# Designing a minibinder against an Armatimonadota transmembrane protein

The target is a transmembrane protein from Armatimonadota, or possibly one domain of it.

Target sequence: MGFRCVLKGRGGIVKSDSLERRRVNGWMVYSLVTTTLFLAGVLVQNVLTQPGRQEGIAASERVLRLAGQRDFEGIAASSAPAVVEFMQQRDEKWGKVVKYSFEDSLVQIGGSPAQVWWRVWRERKNVRETFYCINDRVVQAFVSWPEAEQK

Starting binder sequence: SEEEIEEILEQLRSLLFFAMMAAKSGDKEAENIFEEMMNILQDLKNLKDIEEDKAKAEEYMEKMKNHPAFGPYYDEFRELYEEFVELVEEEAAQ

The predicted pose of the binder on its target:
């Protein structure tokens, strides 16, 4: 019983199950193709949005870091006036930013605009904050609904 | 109520964000509309210079109507905006 006989005669080693194997193999092939296309699509979207997602996260983190240092002039250098005003108002009301934790982001392919959510601990209050970014610039910031306070 | 104002404001912000996502990369007019309308809505929520802010809002809503990215959202945005302003004016009157 040579190695040749096994290879030639048993290319489909389990021939007695050929009908069941064909149905299983066809189902397996369709499942593999659809799963691969889905995963490839997810990977492509992640690759195309990752630089912009990181840019928006970095921009909003910079604002939070500078707010913790009470460096509002630094915030103004790279952010819209509305962001500076928001950060000053929250600093007055709730104290300086003590820590922050990234929660989520929503970003267009190409990286702008971006929406970024942070959990923000200030000295007297902990709220979820939303940041809108265009490229590396924060253009709006506010307390995320429904945690927003009316003022 | 303040809760109603915040809820509508969130919807207005969302419409602006999704419209901005449809804009071409580097569209400075779209960026200006987005940024300025966001500021106007925040100022209105804060109950300062309401008539001035309403006038600015009308100017920028006209720009939205005529912009390819914002235009499709104009009717829904305007409907929400008018409800928002009504609530803001009620709050200011108290």
């Amino acid at each position: 019983m040579g190695f040749r006989c096994v290879l030639k005669g048993r290319g489909g080693i389990v021939k007695s199950d050929s009908l069941e194997r064909r149905r299983v193999n066809g189902w397996m092939v369709y499942s593999l193709v659809t799963t691969t296309l889905f995963l490839a699509g997810v990977l492509v979207q992640n690759v195309l949005t990752q630089p912009g997602r990181q840019e928006g996260i970095a921009a909003s983190e910079r604002v939070l870091r500078l707010a913790g240092q009470r460096d509002f002039e630094g915030i103004a250098a790279s952010s819209a006036p509305a962001v500076v005003e928001f950060m000053q108002q929250r600093d007055e009301k709730w104290g300086k930013v003590v820590k922050y934790s990234f929660e989520d982001s929503l970003v267009q392919i190409g990286g702008s605009p971006a929406q970024v959510w942070w959990r923000v601990w200030r000295e007297r209050k902990n709220v979820r904050e939303t940041f809108y970014c265009i490229n590396d610039r924060v253009v709006q910031a506010f307390v995320s609904w429904p945690e927003a306070e009316q003022k | 109520s303040e809760e109603e104002i915040e809820e509508i404001l969130e919807q207005l912000r969302s419409l602006l964000f999704f419209a901005m996502m449809a804009a071409k990369s580097g569209d400075k007019e779209a960026e200006n509309i987005f940024e300025e309308m966001m500021n106007i809505l925040q100022d209105l929520k804060n109950l300062k210079d309401i008539e001035e802010d309403k006038a600015k809002a009308e100017e920028y809503m006209e720009k939205m109507k005529n912009h390819p990215a914002f235009g499709p959202y104009y009717d829904e945005f305007r409907e929400l905006y008018e409800e928002f302003v009504e609530l803001v004016e009620e709050e200011a009157a108290q």

Every structure and every change in binding described here is computed, and none has been measured.

1. What happens with E10H, in the binder's first helix? The mutation is expected to enhance affinity. Glu10 rests against the target's Trp145, and His10 keeps that contact, while the binder's Phe34 picks up the target's Ile134. A flat, largely neutral imidazole ring may simply be a better neighbor for tryptophan than a carboxylate is. This design becomes the template, the one on which new mutations are made.

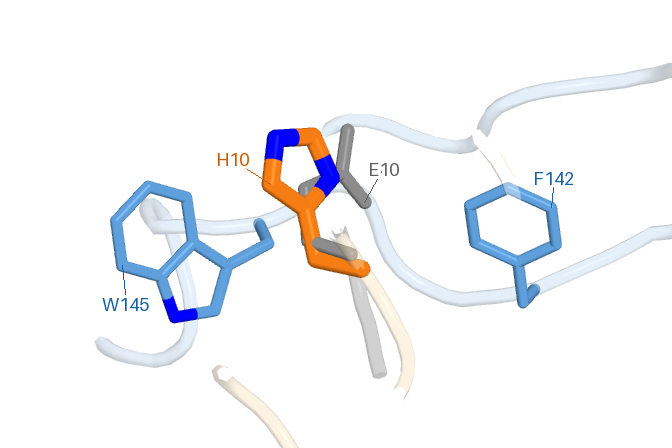
E10H beside the target's Phe142 and Trp145, with the old side chain in gray, the new one in orange and target residues in blue. In every panel, a dashed line is a polar contact in that particular model; the text follows the consensus of the predictions, so the two can differ.

2. How does H10K + S25P fare? The calculation strongly disfavors it, and the template stays. Lys10 gives up the histidine's contact with the target's Trp145 and only grazes Pro146. Pro25, in the loop after the first helix, brushes the target's Gln108 and Ile109, where serine had no lasting contact. Some new contacts form elsewhere, but the binder's Phe18 leaves the target's Leu106. Either the loss of the ring or a stiffer loop could be responsible.

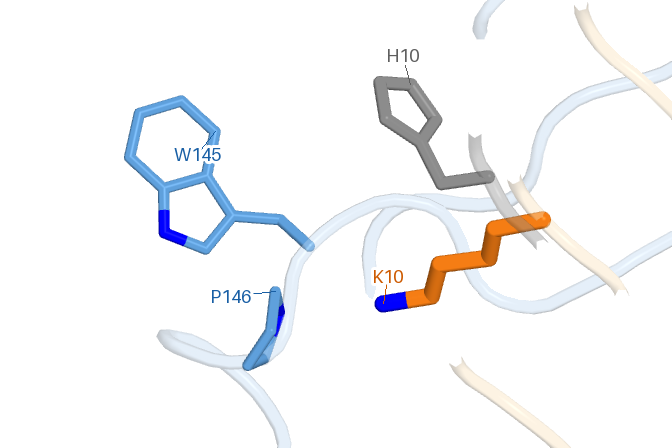
H10K with the target's Trp145 and Pro146.

3. What does E6Y + R13Q + N39L do? The result is a much poorer predicted binder and is set aside. In the first helix, Arg13 lies against the target's Tyr132 and Phe142, whereas the shorter Gln13 holds only Phe142. Tyr6 hardly reaches the target, much like the glutamate it replaces, and the binder's Phe18 again loses Leu106. In the second helix, Leu39 settles against the target's Ala82 and nearby residues add hydrogen bonds. Losing arginine's reach across the aromatic rings is a plausible cause, though this step does not isolate it.

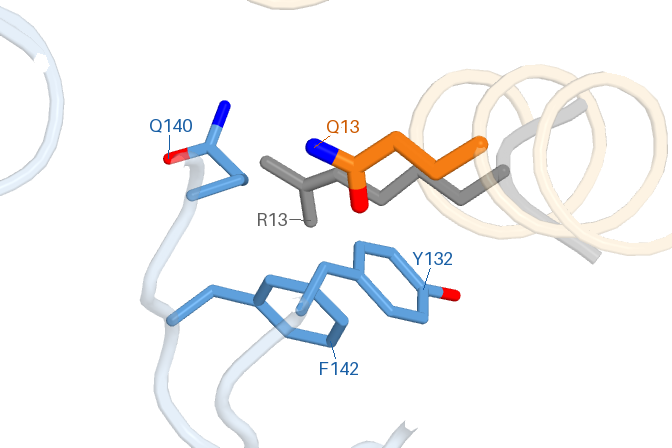
R13Q with the target's Tyr132, Gln140 and Phe142.

4. What about R13Q + E31R? This pair is expected to reduce affinity sharply, so it is not kept. In the template, Arg13 contacts the target's Tyr132 and Phe142, and Glu31, in the second helix, touches Ile134. The mutant cannot be placed reliably on the target, leaving no new contacts to inspect. R13Q is shared with the previous step, which casts suspicion on it without clearing E31R.

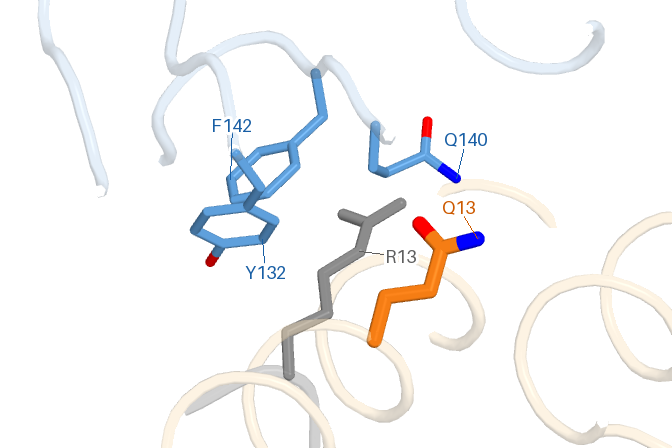
R13Q shown with the target's Tyr132, Gln140 and Phe142.

5. Where does E7Y + Q42H lead? It is expected to give a stronger binder. Tyr7 takes over Glu7's contact with the target's Trp145. In the second helix, Gln42 only skimmed the target's Gln140, but His42 sits against Ala82 and Glu85 and hydrogen-bonds to the latter. The binder's Glu35 also gains the target's Ala80, and its Asn46 bonds to Gln89. Both an aromatic partner for tryptophan and a hydrogen-bond donor for glutamate make chemical sense, so the credit cannot be divided. Both mutations enter the template.

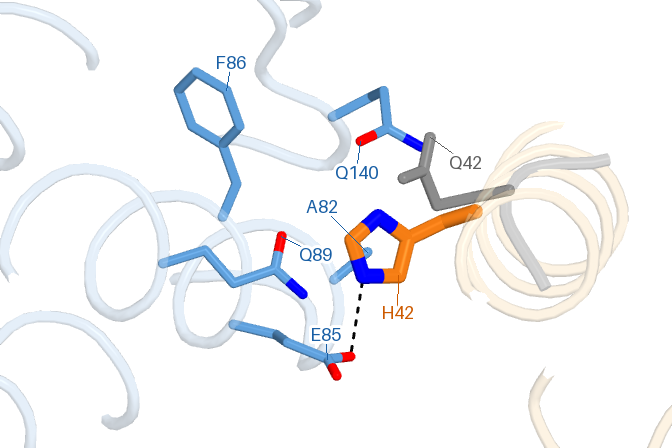
Q42H with the target's Ala82, Glu85, Phe86, Gln89 and Gln140.

6. What is the effect of R13N + D43N? It is heavily disfavored by the calculation and is dropped. Asn43 removes a negative charge that sat near the target's Glu85, which should be harmless or helpful in principle. Asn13, however, makes only glancing contact with the target's Tyr132, Gln140 and Phe142, and the binder's Glu3 and Glu6 come away from Glu149 and Ala148. The short side chain at position 13 is the likelier culprit, and it could mask any benefit from D43N.

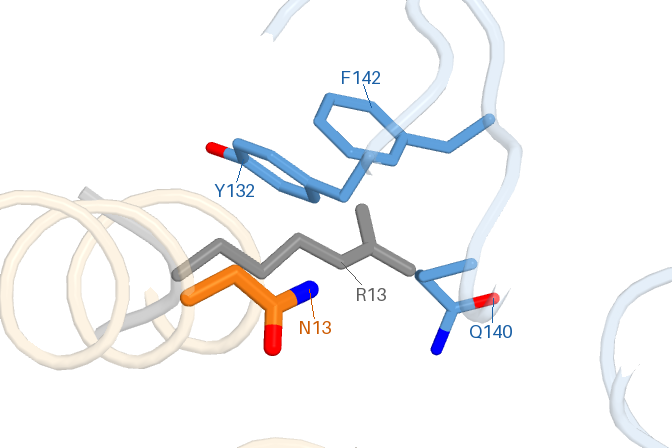
R13N with the target's Tyr132, Gln140 and Phe142.

7. What comes of A22L? Predicted affinity is essentially unchanged. Neither alanine nor leucine at this spot, late in the first helix, keeps in touch with the target, so the extra hydrophobic surface apparently has nothing there to cover. The template retains Ala22.

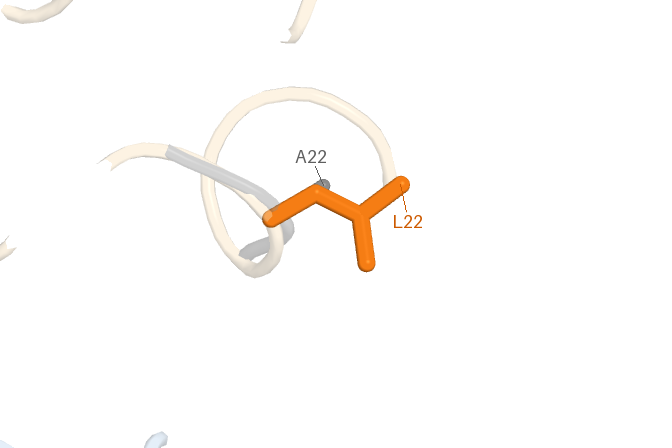
A22L, with no target residue close enough to be drawn.

8. How does the binder respond to R13E + M21Y + H42T? It is expected to be a far weaker binder, and the template stands. The mutations reverse the charge beside the target's Tyr132 and Phe142, replace the flexible methionine lying on Gln108 and Pro113 with a bulky ring, and remove the histidine that bonds to Glu85. No dependable model of the complex emerges. With separate parts of the interface altered together, none can be singled out.

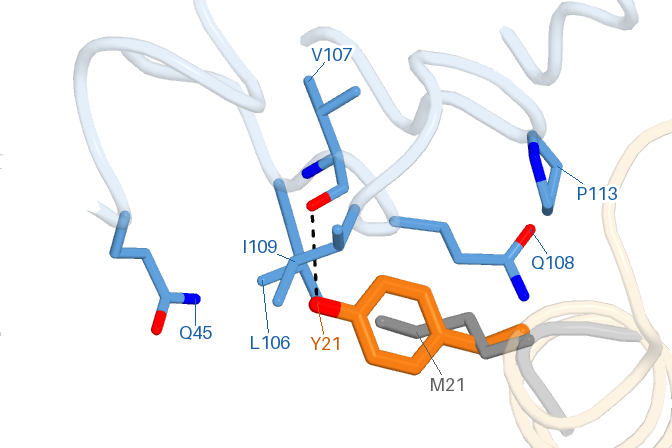
M21Y with the target's Gln45, Leu106, Val107, Gln108, Ile109 and Pro113.

9. What happens with H42F? The calculation has no real preference. Phe42 still lies against the target's Ala82 and Glu85 and extends to Phe86, but it cannot form histidine's hydrogen bond to Glu85. The added nonpolar contact may offset that bond, or the bond may contribute little. His42 stays in the template.

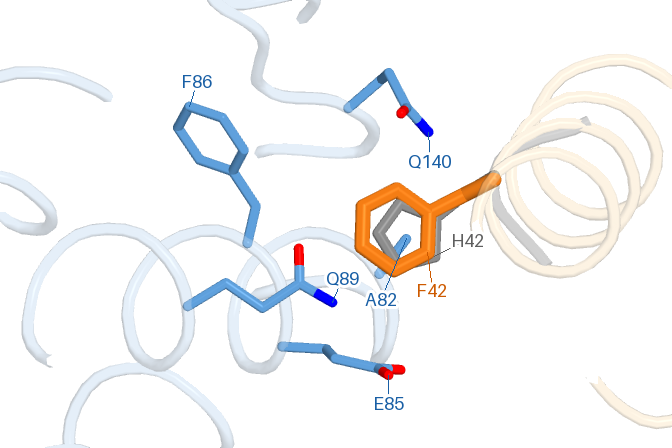
H42F with the target's Ala82, Glu85, Phe86, Gln89 and Gln140.

10. What does F34V, in the second helix, do? It is expected to reduce affinity greatly and is discarded. Phe34 spans the target's Tyr132, Ile134 and Val139, while Val34 reaches only Ile134. The binder shifts on the target, making some new contacts but pulling its Glu3, Glu6 and Tyr7 off the target's Glu149, Ala148 and Trp145. Because this mutation comes alone, the loss can be assigned to it. Valine is probably too small to fill this hydrophobic patch and hold the helices in position.

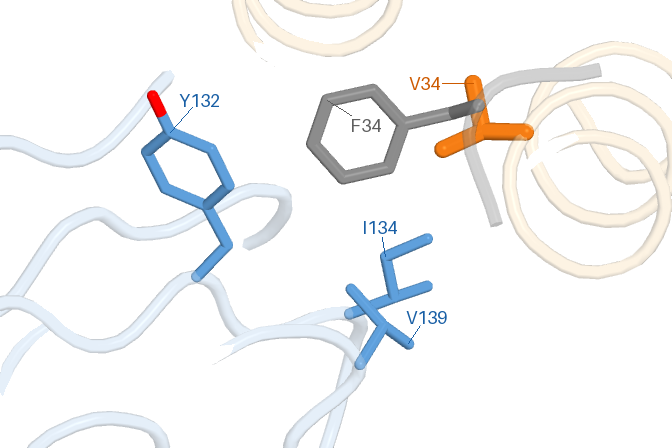
F34V with the target's Tyr132, Ile134 and Val139.

11. How does E6M + F18R compare with the template? It is a poorer predicted binder and is not carried forward. Glu6 touched the target's Ala148 and Glu149, and Phe18 touched Leu106, but neither replacement finds a steady partner. The binder's Glu3 also loses Glu149, and its Asn46 trades a hydrogen bond to Gln89 for one to Glu85. Arginine is an unlikely match for a leucine surface, though the loosened start of the first helix could matter as much.

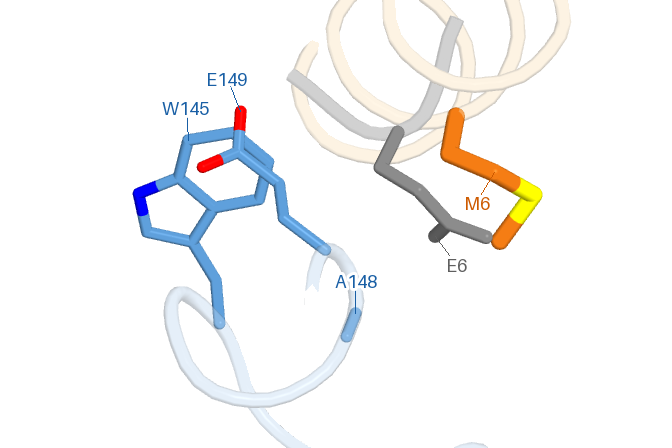
E6M with the target's Trp145, Ala148 and Glu149.

12. What about Y7Q + M38L + L87E? This combination is favored by the calculation and becomes the template. Gln7 only brushes the target's Trp145 and Glu149, so tyrosine's closer contact is evidently dispensable here. Leu38 covers the target's Tyr132 and Gln140 as methionine did, though a backbone hydrogen bond to Gln140 disappears, and the binder's Arg13 gains one involving the backbone with Tyr132. Position 87, in the fourth helix, stays clear of the target. Leucine might offer a firmer fit, or Glu87 might suit the binder's own helix, but the contacts do not settle the cause.

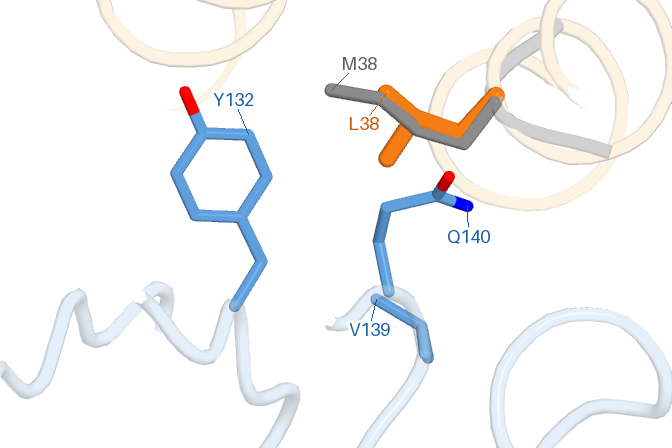
M38L with the target's Tyr132, Val139 and Gln140.

13. What is the effect of E31N? Little change in affinity is expected. Asn31 touches the target's Ile134 just as Glu31 does, suggesting that this contact needs no negative charge. Hydrogen bonds involving the backbone appear elsewhere, to the target's Gln108, Gln140 and Ala82, without a predicted benefit. The template keeps Glu31.

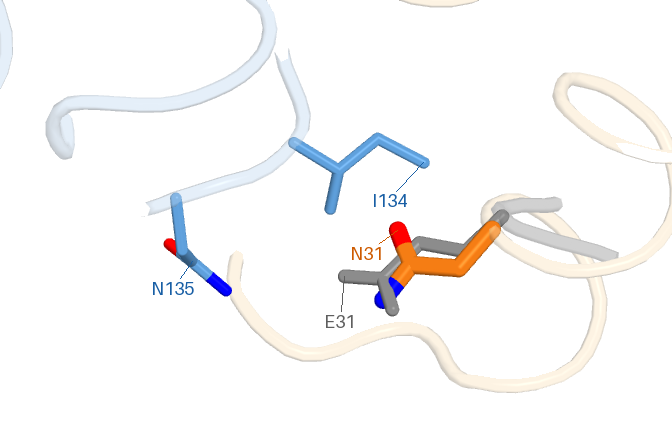
E31N with the target's Ile134 and Asn135.

14. Where does E3R lead? The mutant is neither a better nor a poorer predicted binder. Glu3 just reaches the target's Glu149 and Lys151, and Arg3 rests more fully against Glu149. The opposite charges look inviting, but no salt bridge is seen, and such pairs often count for little at an exposed edge. The mutation is not adopted.

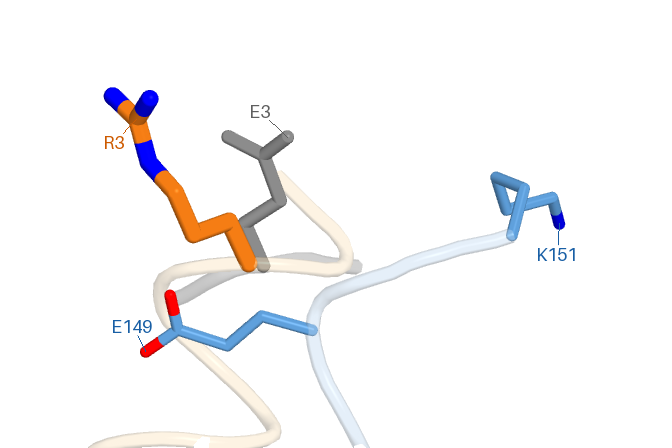
E3R with the target's Glu149 and Lys151.

15. How does H42Q + E86K fare? The calculation rates it about level with the template, which is left as it is. Restoring glutamine at position 42 gives up the contact with the target's Glu85 in exchange for hydrogen bonds to Gln140 and the backbone of Ala82. The binder's position 86 is away from the interface with either charge. Taken with H42F, this suggests that position 42 has several workable ways to meet the target.

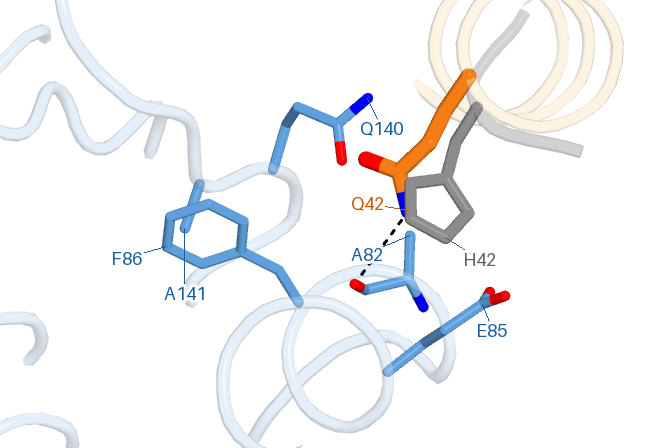
H42Q with the target's Ala82, Glu85, Phe86, Gln140 and Ala141.

16. What does F34V do now that the template carries Leu38? Once more, the mutant is expected to be a much weaker binder and is rejected. Val34 keeps the target's Ile134 but loses Tyr132 and Val139, and the binder moves. Its Arg13 leaves the target's Tyr132 and Phe142 for Gln140, while its His10 comes onto Phe142. The phenylalanine thus seems to support the placement of the neighboring helix as well as making contacts of its own.

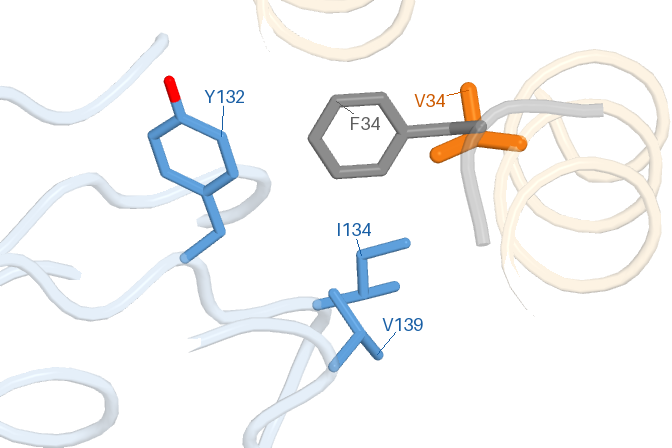
F34V in the Leu38 template, with the target's Tyr132, Ile134 and Val139.

17. What comes of E6Q + S14L + F17L? A large drop in affinity is expected, and the template is unaltered. Glu6 and Ser14 have only marginal contacts, but Phe17 lies across the target's Leu106, Pro113, Ala114, Gln115 and Tyr132. The mutant's position on the target is too uncertain to interpret. Leu17 may cover that surface poorly, or Leu14 may crowd Tyr132, which the small serine already grazes.

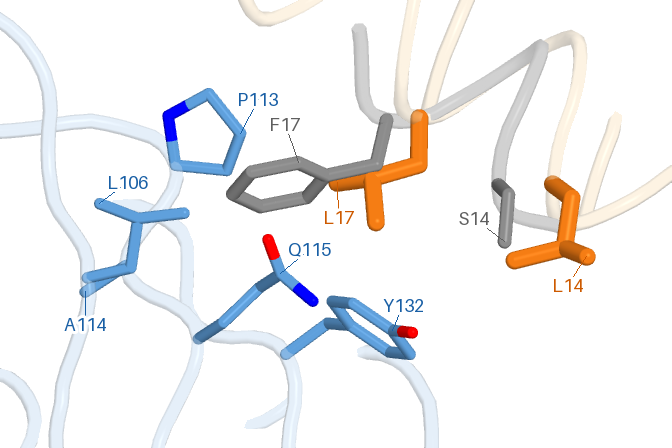
F17L and S14L with the target's Leu106, Pro113, Ala114, Gln115 and Tyr132.

18. What happens with F17M? Predicted binding stays about the same. Met17 holds the target's Pro113, Gln115 and Tyr132 while letting go of Leu106 and Ala114, and the binder's Met21 gains Val107. An aromatic ring is therefore not essential in this model, perhaps because a long, flexible hydrophobic chain covers enough of the same surface. Phe17 remains in the template.

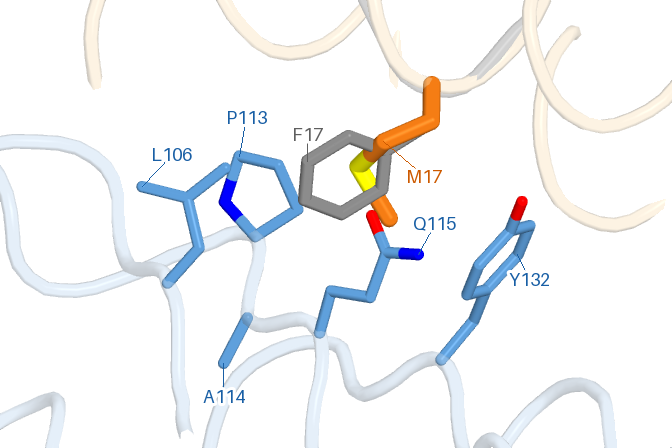
F17M with the target's Leu106, Pro113, Ala114, Gln115 and Tyr132.

The best design overall is the template from step 12, which differs from the start by E7Q + E10H + M38L + Q42H + L87E. It is a far better predicted binder than the starting design, and its interface is modelled with confidence.

Final binder sequence: SEEEIEQILHQLRSLLFFAMMAAKSGDKEAENIFEEMLNILHDLKNLKDIEEDKAKAEEYMEKMKNHPAFGPYYDEFRELYEEFVEEVEEEAAQ

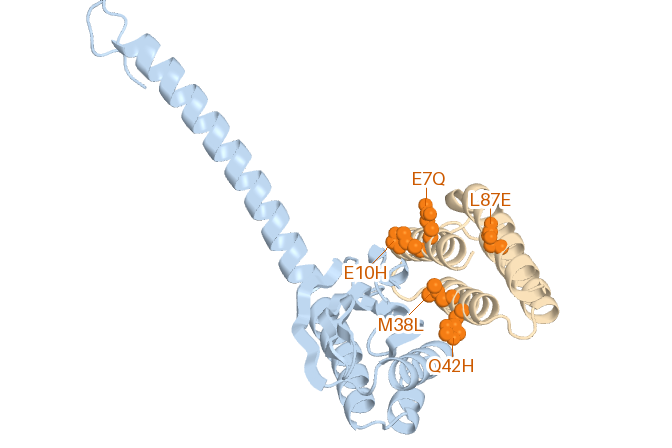
The final complex, with the target in pale blue, the binder in pale orange and the side chains that differ from the start as orange spheres.

For this target, the predictions favor a binder whose first two helices cover the strand surface around the target's Tyr132. The clearest requirement is a large hydrophobic side chain at binder position 34, where phenylalanine bridges the target's Tyr132, Ile134 and Val139. Histidine is preferred to glutamate at position 10, against the target's Trp145. Arginine looks the safest choice at position 13, across the target's Tyr132 and Phe142: every design replacing it falls far behind, although each carries other mutations too. Position 17 accepts phenylalanine or methionine over the target's Pro113 and Gln115, and position 38 works with leucine or methionine on Tyr132 and Gln140.

Around this core, the final model has the binder's Met20 and Met21 on the target's Pro113, along with salt bridges from the binder's Glu35 to the target's Arg137 and from its Lys48 to Glu85. None of these is tested alone, nor is the like-charge pairing of the binder's Asp43 with Glu85. Binder position 42 appears to tolerate histidine, phenylalanine or glutamine, and the single mutations at positions 3, 22 and 31 make little difference. The predictions argue most firmly against shrinking Phe34 to valine. With less certainty, they also discourage shortening Arg13 or reversing its charge, and introducing Lys10 with Pro25, Met6 with Arg18, or Leu14 with Leu17 and Gln6.